Student: The target is the spindle assembly checkpoint component MAD1 from Nematocida: MDRREIDELNKKMSSTIDLVGNIFGYEVKLIGNNRLAIRSLYAFDEDDVFIITVTKNGMQLDMNDYLKKFEKERKLYLDGAKSLGAFLSAVTLSLFEKNTFQ

The starting binder is an antibody Fv: VH: QVQLVQSGAEVKKPGSSVKVSCKASGGSFSNLNISWVRQAPGQGLEWMGGIIAVLDKTNYAQKFQGRVTITADESTSTAYMELSSLRSEDTAVYYCARNSSFKPKPGRRKRIHIAIWGQGTTVTVSS VL: QSALTQPASVSASPGQSITISCTGTSSDIENSNAVSWYQQHPGKAPKLLIFDVSNRPSGVSHRFSGSKSGNTASLTISGLQAEDEADYYCASLDDNNRKVFGTGTKVTVL

Predicted complex (target, then binder):
Amino acid sequence: MDRREIDELNKKMSSTIDLVGNIFGYEVKLIGNNRLAIRSLYAFDEDDVFIITVTKNGMQLDMNDYLKKFEKERKLYLDGAKSLGAFLSAVTLSLFEKNTFQ
Amino acid sequence: QVQLVQSGAEVKKPGSSVKVSCKASGGSFSNLNISWVRQAPGQGLEWMGGIIAVLDKTNYAQKFQGRVTITADESTSTAYMELSSLRSEDTAVYYCARNSSFKPKPGRRKRIHIAIWGQGTTVTVSS
Amino acid sequence: QSALTQPASVSASPGQSITISCTGTSSDIENSNAVSWYQQHPGKAPKLLIFDVSNRPSGVSHRFSGSKSGNTASLTISGLQAEDEADYYCASLDDNNRKVFGTGTKVTVL
């Protein structure tokens, strides 16, 4: 591929990632090898991010200070239901309500 | 832009119910997200509950669960709070309020805040 | 669902600074960025002073500032003025998104 084709493909990939993120309510950035920083569009702070590590066993949330704040959602949807998607959705709904009722 | 106008003062007997209205003007029903807060004479603010009108989603303070019902009427842009089984300690000023903090666009950092309170409705419960 | 704890009263002379504390739990203060502060003059509806822990709405004086550390949020009023004599309430959301107010603080300007 020449430089123009590479630049066009990178532009299209970046736009696709942004579109998918906006559909599901998360900003997504790739950091390092097989790690994602994701932030809810309803988050209160720029540093309110989850870190996802992709391993041979699947996707796992890294236990950081932000994830610790969501103990209720972790117990229900990560420990109980074992669903990252359900967890992220529950977080988004909770943050939407916090933005609405503050 | 948006103003919240509440219904007038009420005098009620113990055991009865009261329904206070809160009409929003200058806004659409999709933005009618209303909280209800009361204040007994000489006392602090007490949150009773709230509604996200477009979703018909309510949340109630545990103390009032089972006695309070919050509703909204899309056609009139009006929210209602009904408190049943009234007692003398329910004598208070009842406020409706809309407080909301949000970012106007995804990825933008500056949050916008909107804070609007109704004028209050005095409810007196006496025999 | 317990009210957030505030001192009952605080007083100071004009020009001084005061700080009002608001103490709760990990679920309603430490882990919450939805901390707000309200000013209420007698016979009036409350007025929002601070949202998102430390942000001022448009039209609120820079003399009002908010912060948080651990389970305690704080409102600081610098350059105290006569019109600051009022009741002050903190508020936050618990882990079920129910709003909880503080017990209230009467500020007296000496």

Where do they meet?

Tutor: Around the target's last stretch, S94 to Q102, the loop from L41 to E46, and the helical residues K69 and K72. Every structure and binding outcome here is computed, and none is measured. H: and L: mark the binder's heavy and light chains, each numbered sequentially; unprefixed residues are the target's.

Student: In CDR-H3, H:S101 hydrogen-bonds to N99 and Q102, and in CDR-L3 the backbone of L:D94 bonds to K98. Is H:S101->T + L:D94->W harmful or helpful?

Tutor: Very harmful, the predictions suggest, with no reliable pose. Both substitutions add bulk beside the target's tail and may crowd it, but either could be responsible.

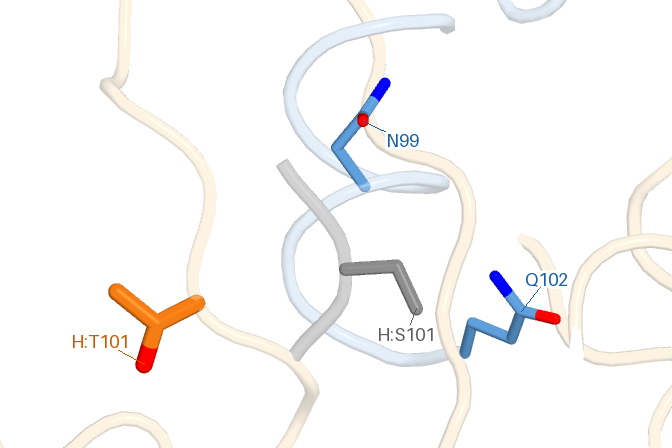
H:S101->T overlaid on the earlier pose near N99 and Q102, with the old side chain gray, the new one orange and target residues blue. Only one of the repeated predictions is pictured each time, with dashes for its possible hydrogen bonds; the description keeps to bonds found in a majority of the models.

Student: H:I52 in CDR-H2 rests against T100 and F101, while L:D95 grazes K72. Does H:I52->S + L:D95->Y make a better binder?

Tutor: No, a poorer one is predicted. Serine keeps F101 but loses T100, and tyrosine still only grazes K72. H:V54 and H:L55 gain contact with F96, but L:A34 and L:D52 let go of Q102. The smaller side chain may let the tail shift.

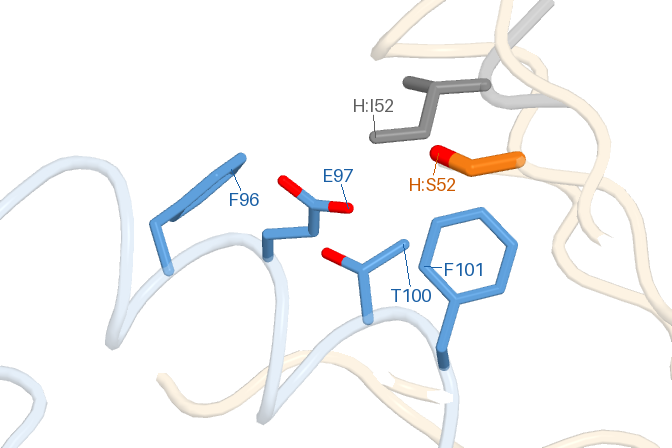
H:I52->S with F96, E97, T100 and F101.

Student: H:K110 has no lasting contact, whereas L:L93 nestles against K98, F101 and Q102. Is the binder improved by H:K110->H + L:L93->Q?

Tutor: It appears not; predicted binding worsens sharply and the placement becomes uncertain. Losing leucine's nonpolar fit against F101 is the likelier cause, though it is not isolated.

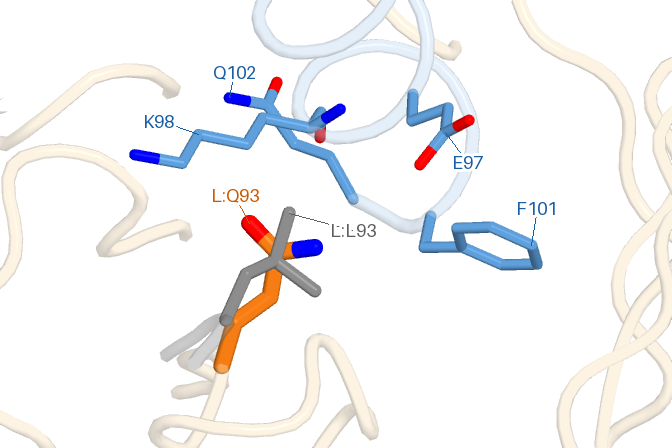
L:L93->Q with E97, K98, F101 and Q102.

Student: H:G50 brushes F101, H:N99 brushes T100 through Q102, and H:R111 lies against F44 while hydrogen-bonding to N99. Is H:G50->N + H:N99->D + H:R111->H tighter or looser?

Tutor: Much looser, as modelled, without a dependable pose. Histidine may be too short to do both of arginine's jobs, and the other substitutions bring bulk and negative charge close to the tail.

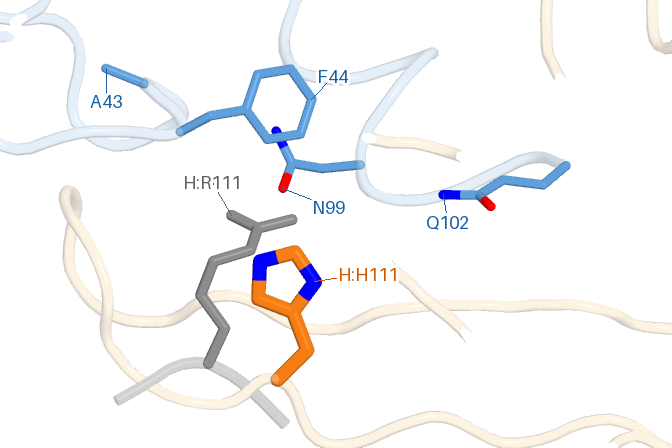
H:R111->H with A43, F44, N99 and Q102.

Student: What about H:G50->P + L:F51->Y? The glycine skims F101, and the framework phenylalanine skims Q102.

Tutor: Harmful, by prediction. Proline presses against F101 and H:N99 gains contact with Q102, but L:L93 loses F101 and the tyrosine holds nothing steadily. Proline may nudge the target's ring away from its existing partner.

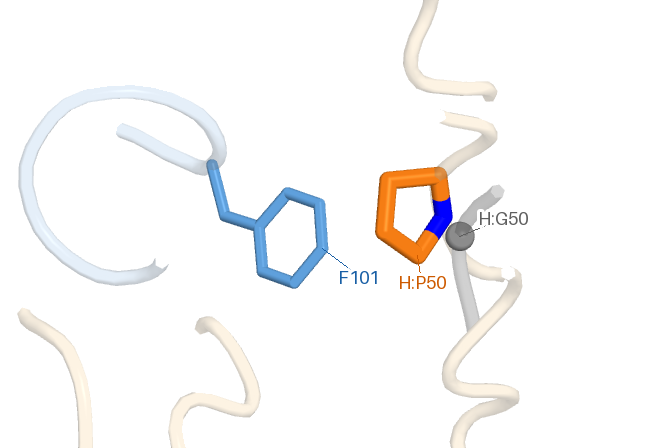
H:G50->P beside F101.

Student: Does H:G50->A + H:F102->D give a better binder? Besides that glycine by F101, it replaces a CDR-H3 ring lightly touching N99.

Tutor: No, the computed binding is poorer. Alanine contacts F101, aspartate finds no stable partner, and L:N97 loses a hydrogen bond to S94. Every replacement of H:G50 tried accompanies a loss, so space there may matter, though it never changes alone.

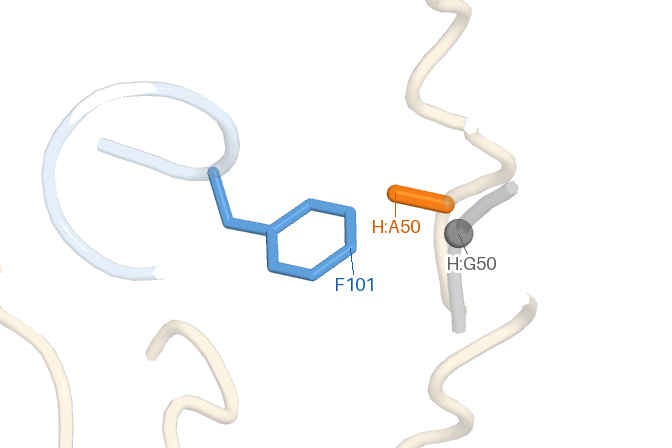
H:G50->A beside F101.

Student: H:K103 sits near the similarly charged R39, L:N96 hydrogen-bonds to K72, and L:K99 lies against Q102 and bonds to its backbone. Is H:K103->Y + L:N96->E + L:K99->L an improvement?

Tutor: It appears not; expected binding falls steeply and no trustworthy pose emerges. The new charges look reasonable near R39 and K72, but leucine cannot replace lysine's hydrogen bond to Q102, which may outweigh them.

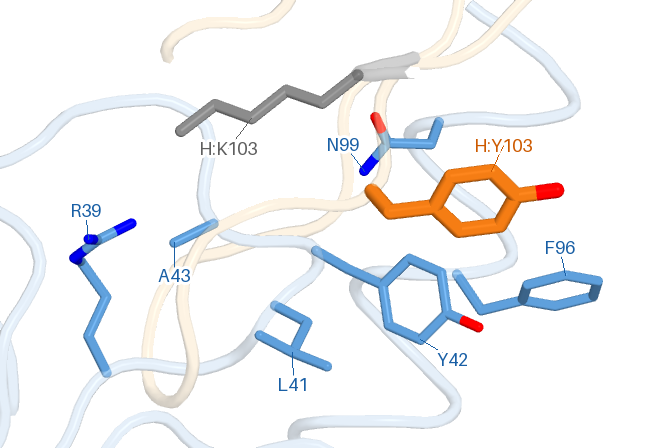
H:K103->Y overlaid on the earlier pose near R39, L41, Y42 and A43.

Student: H:S35 and H:N99 lightly touch the tail. L:D52 in CDR-L2 leans on F44 and hydrogen-bonds to Q102. Is H:S35->I + H:N99->E + L:D52->E tighter or looser?

Tutor: Far looser in the prediction, with the docking unresolved. All three side chains grow. Glutamate keeps the charge of L:D52, but its extra length could spoil the hydrogen-bond geometry.

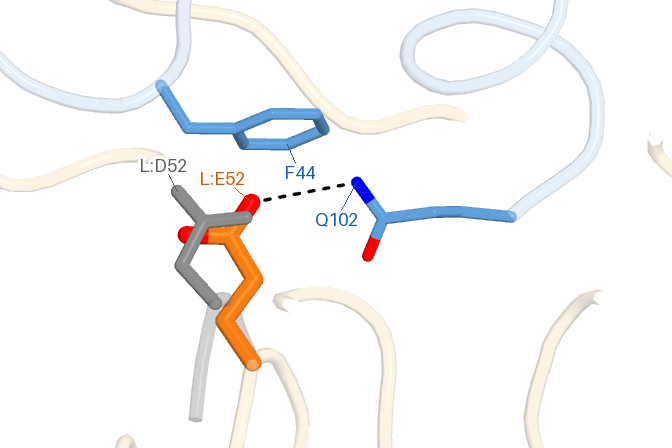
L:D52->E with F44 and Q102.

Student: H:R109 just reaches E46, and L:K99 holds Q102. Is H:R109->H + L:K99->N harmful or helpful?

Tutor: Strongly harmful, the model suggests, and no clear pose remains. Asparagine can donate hydrogen bonds, but it is short and neutral. Q102 ends the chain shown, so lysine's reach and charge may suit its terminal carboxylate.

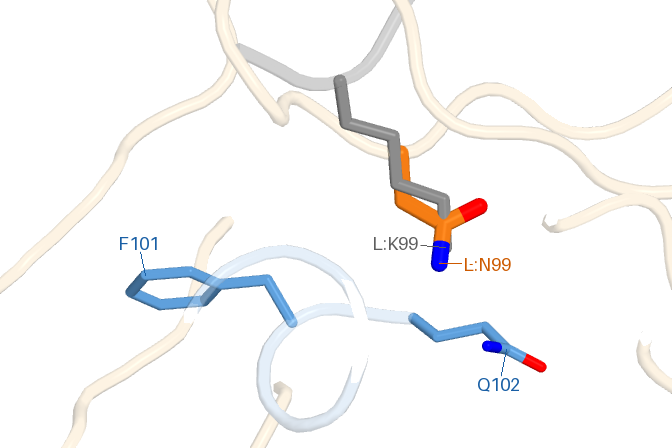
L:K99->N with F101 and Q102.

Student: H:L55 grazes F96, while L:L93 and L:K99 flank Q102. Does H:L55->V + L:L93->V + L:K99->I make a better binder?

Tutor: No, it is predicted to be much poorer, with no credible placement. Valine keeps the nonpolar character of L:L93 but shortens its reach, and isoleucine removes lysine's hydrogen bond. Either could loosen the tail.

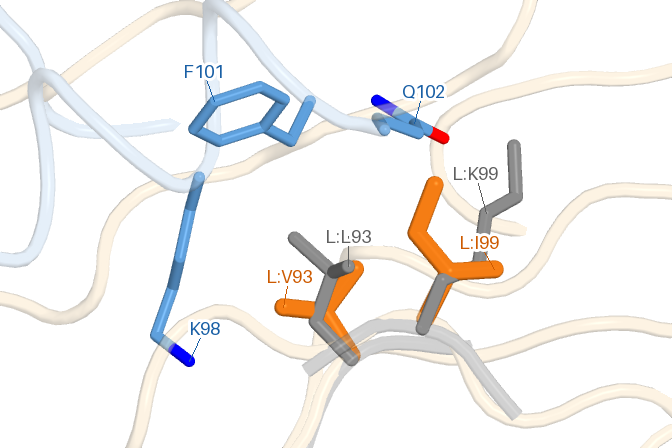
L:L93->V + L:K99->I overlaid on the earlier pose near K98, F101 and Q102.

Student: H:P106 brushes N22, and L:N97 hydrogen-bonds to S94, E97 and K98. Is the binder improved by H:P106->L + L:N97->Y?

Tutor: It appears not; modelled binding worsens. Leucine reaches D18 and L41, and tyrosine lies against asparagine's old partners but bonds only to S94. The light chain also loses contacts with K69 and K72. Added bulk seems a poor trade for that polar network.

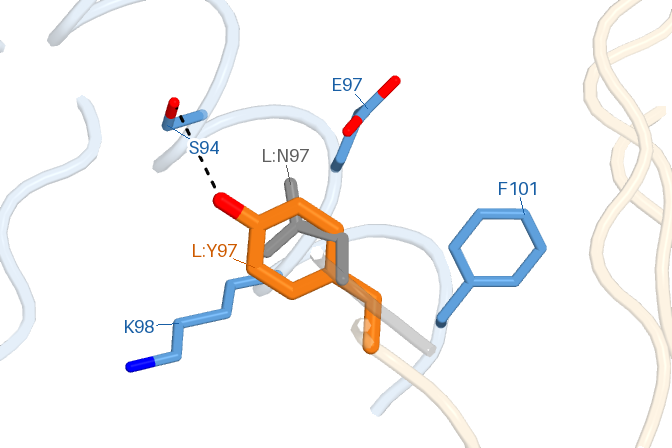
L:N97->Y with S94, E97, K98 and F101.

Student: With L:D95 skimming K72 and L:K99 bonded to Q102, is L:D95->Q + L:K99->D tighter or looser?

Tutor: Much looser, by computation, and the pose is undetermined. Aspartate shortens the side chain and reverses its charge, so it could repel the target's terminus.

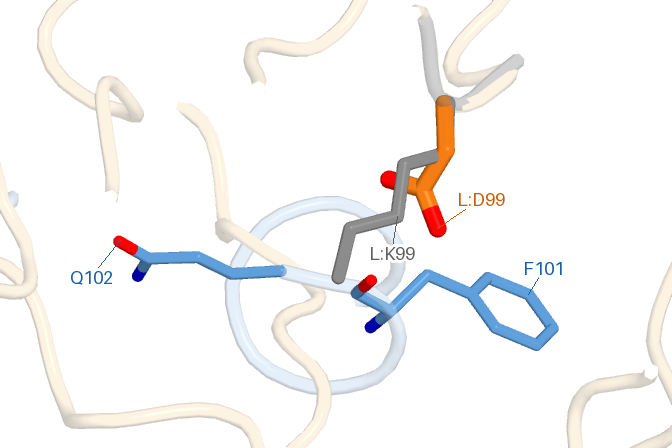
L:K99->D overlaid on the earlier pose near F101 and Q102.

Student: H:S35 grazes F101, and L:N31 in CDR-L1 rests on K69. Is H:S35->A + L:N31->T + L:K99->D, again replacing that partner of Q102, harmful or helpful?

Tutor: Very harmful in the model, again without a reliable pose. Leucine, asparagine, isoleucine and aspartate at L:K99 all accompany large predicted losses. That points to the lysine, although other substitutions always come along.

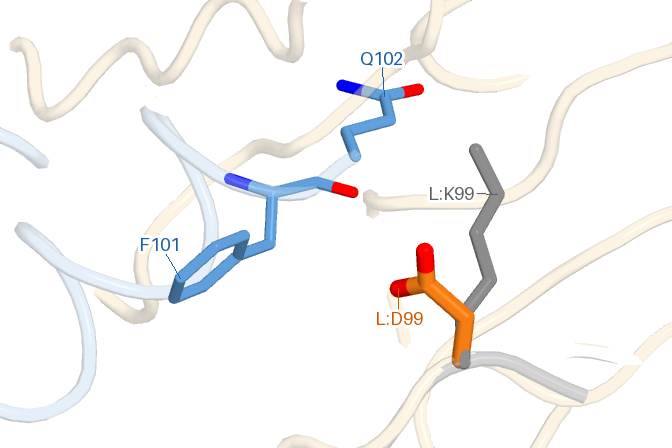
L:K99->D, from the triple substitution, overlaid on the earlier pose near F101 and Q102.

Student: H:N59 and L:E30 have no persistent contacts, and H:K103 lies near R39. Does H:N59->R + H:K103->R + L:E30->Y make a better binder?

Tutor: Yes, it is predicted to bind better, and it replaces the start as the best design so far. H:R59 forms a salt bridge with E97 and lies against F101. H:R103 remains near R39 but bonds to the backbone of A43, and L:Y30 brushes K69. Arginine's long arm and charged tip suit neighboring aromatic and acidic residues, though this step cannot divide the credit.

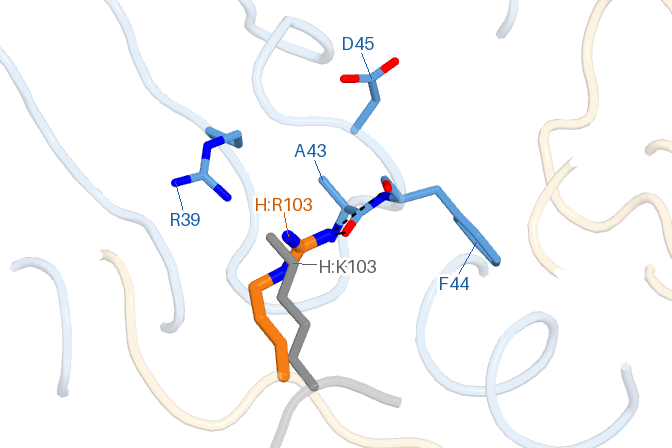
H:K103->R with R39, A43, F44 and D45.

Student: On that design, L:N31 rests on K69 and L:V35 skims Q102. Is L:N31->R + L:V35->P an improvement?

Tutor: It appears not; predicted binding drops heavily and the placement is uncertain. Arginine brings positive charge toward K69, while proline removes a backbone NH and may distort CDR-L1.

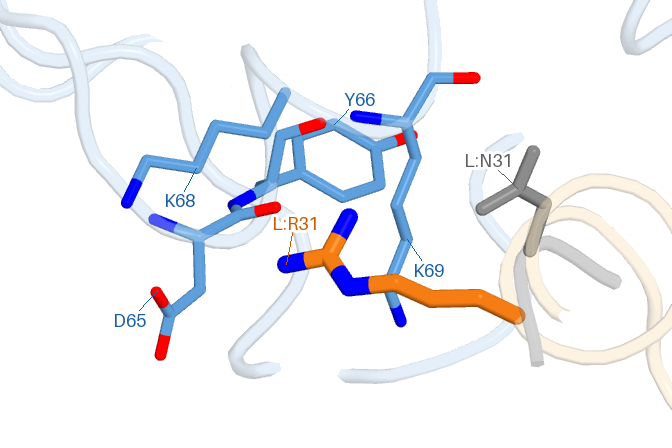
L:N31->R overlaid on the earlier pose near D65, Y66, K68 and K69.

Student: L:N33 lies against F44 and hydrogen-bonds to D48, and L:V35 skims Q102. Relative to the best design so far, is L:N33->G + L:V35->I tighter or looser?

Tutor: Tighter, as modelled, so both substitutions are kept. Glycine gives up the D48 bond and only grazes F44, while isoleucine still just brushes Q102. The contacts do not explain the gain.

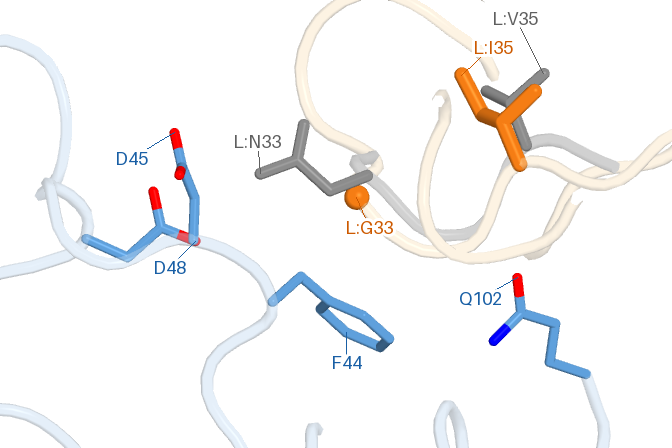
L:N33->G + L:V35->I with F44, D45, D48 and Q102.

Student: H:N99 lightly touches T100, F101 and Q102, and H:I112 has no regular partner. Is H:N99->G + H:I112->P harmful or helpful?

Tutor: Helpful, the predictions say, and both are carried forward. Glycine only skims T100 and proline has no steady contact, but H:F102 now rests against Y42 and N99, and H:L55 against F96. H:R103 gives up its backbone bonds to L41 and A43 but also leaves R39. The pair may reshape CDR-H3. A need for room at H:N99 would also fit the losses with aspartate and glutamate.

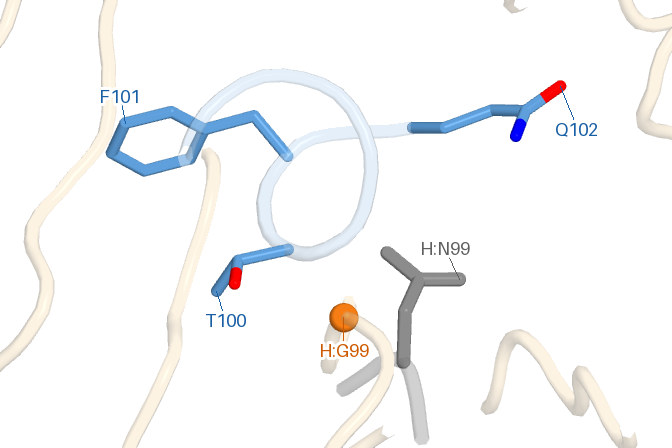
H:N99->G with T100, F101 and Q102.

Student: Which design is best overall?

Tutor: That last one, predicted to bind far better than the start and with a confidently modelled interface. It carries H:N59->R + H:N99->G + H:K103->R + H:I112->P + L:E30->Y + L:N33->G + L:V35->I: VH: QVQLVQSGAEVKKPGSSVKVSCKASGGSFSNLNISWVRQAPGQGLEWMGGIIAVLDKTRYAQKFQGRVTITADESTSTAYMELSSLRSEDTAVYYCARGSSFRPKPGRRKRPHIAIWGQGTTVTVSS VL: QSALTQPASVSASPGQSITISCTGTSSDIYNSGAISWYQQHPGKAPKLLIFDVSNRPSGVSHRFSGSKSGNTASLTISGLQAEDEADYYCASLDDNNRKVFGTGTKVTVL

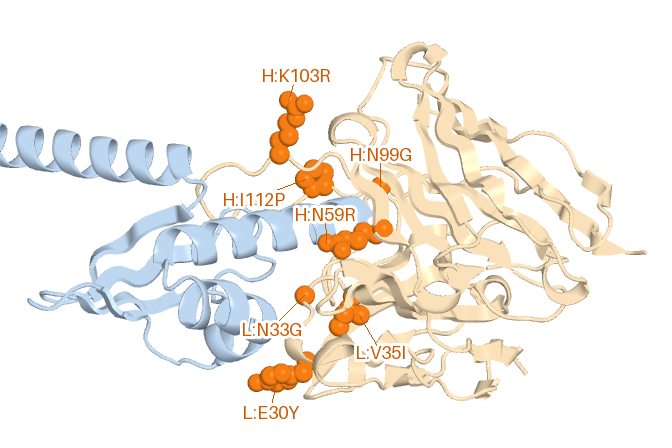
The final complex, with the target pale blue, the binder pale orange and side chains that differ from the start as orange spheres.

Student: What does this target want from a binder?

Tutor: The predictions favor a close hold on its tail, bearing in mind that no substitution is tested alone. Q102 is held by the short acid L:D52, the long, positive L:K99 and the backbone of L:I35. F101 suits nonpolar packing from H:I52 and L:L93, with the arm of H:R59 alongside. E97 takes positive partners at H:K57 and H:R59, and the small amide L:N97 links S94, E97 and K98.

Beyond that, H:R111 spans F44 and N99, H:F102 lays an aromatic ring against Y42, and H:R108 pairs with E46. Glycine at H:G50, H:G99 and L:G33 fits the best prediction.

The predictions argue against replacing L:K99, making L:L93 shorter or polar, trading the hydrogen bonds of L:N97 for bulk, and crowding the tail with larger or acidic side chains.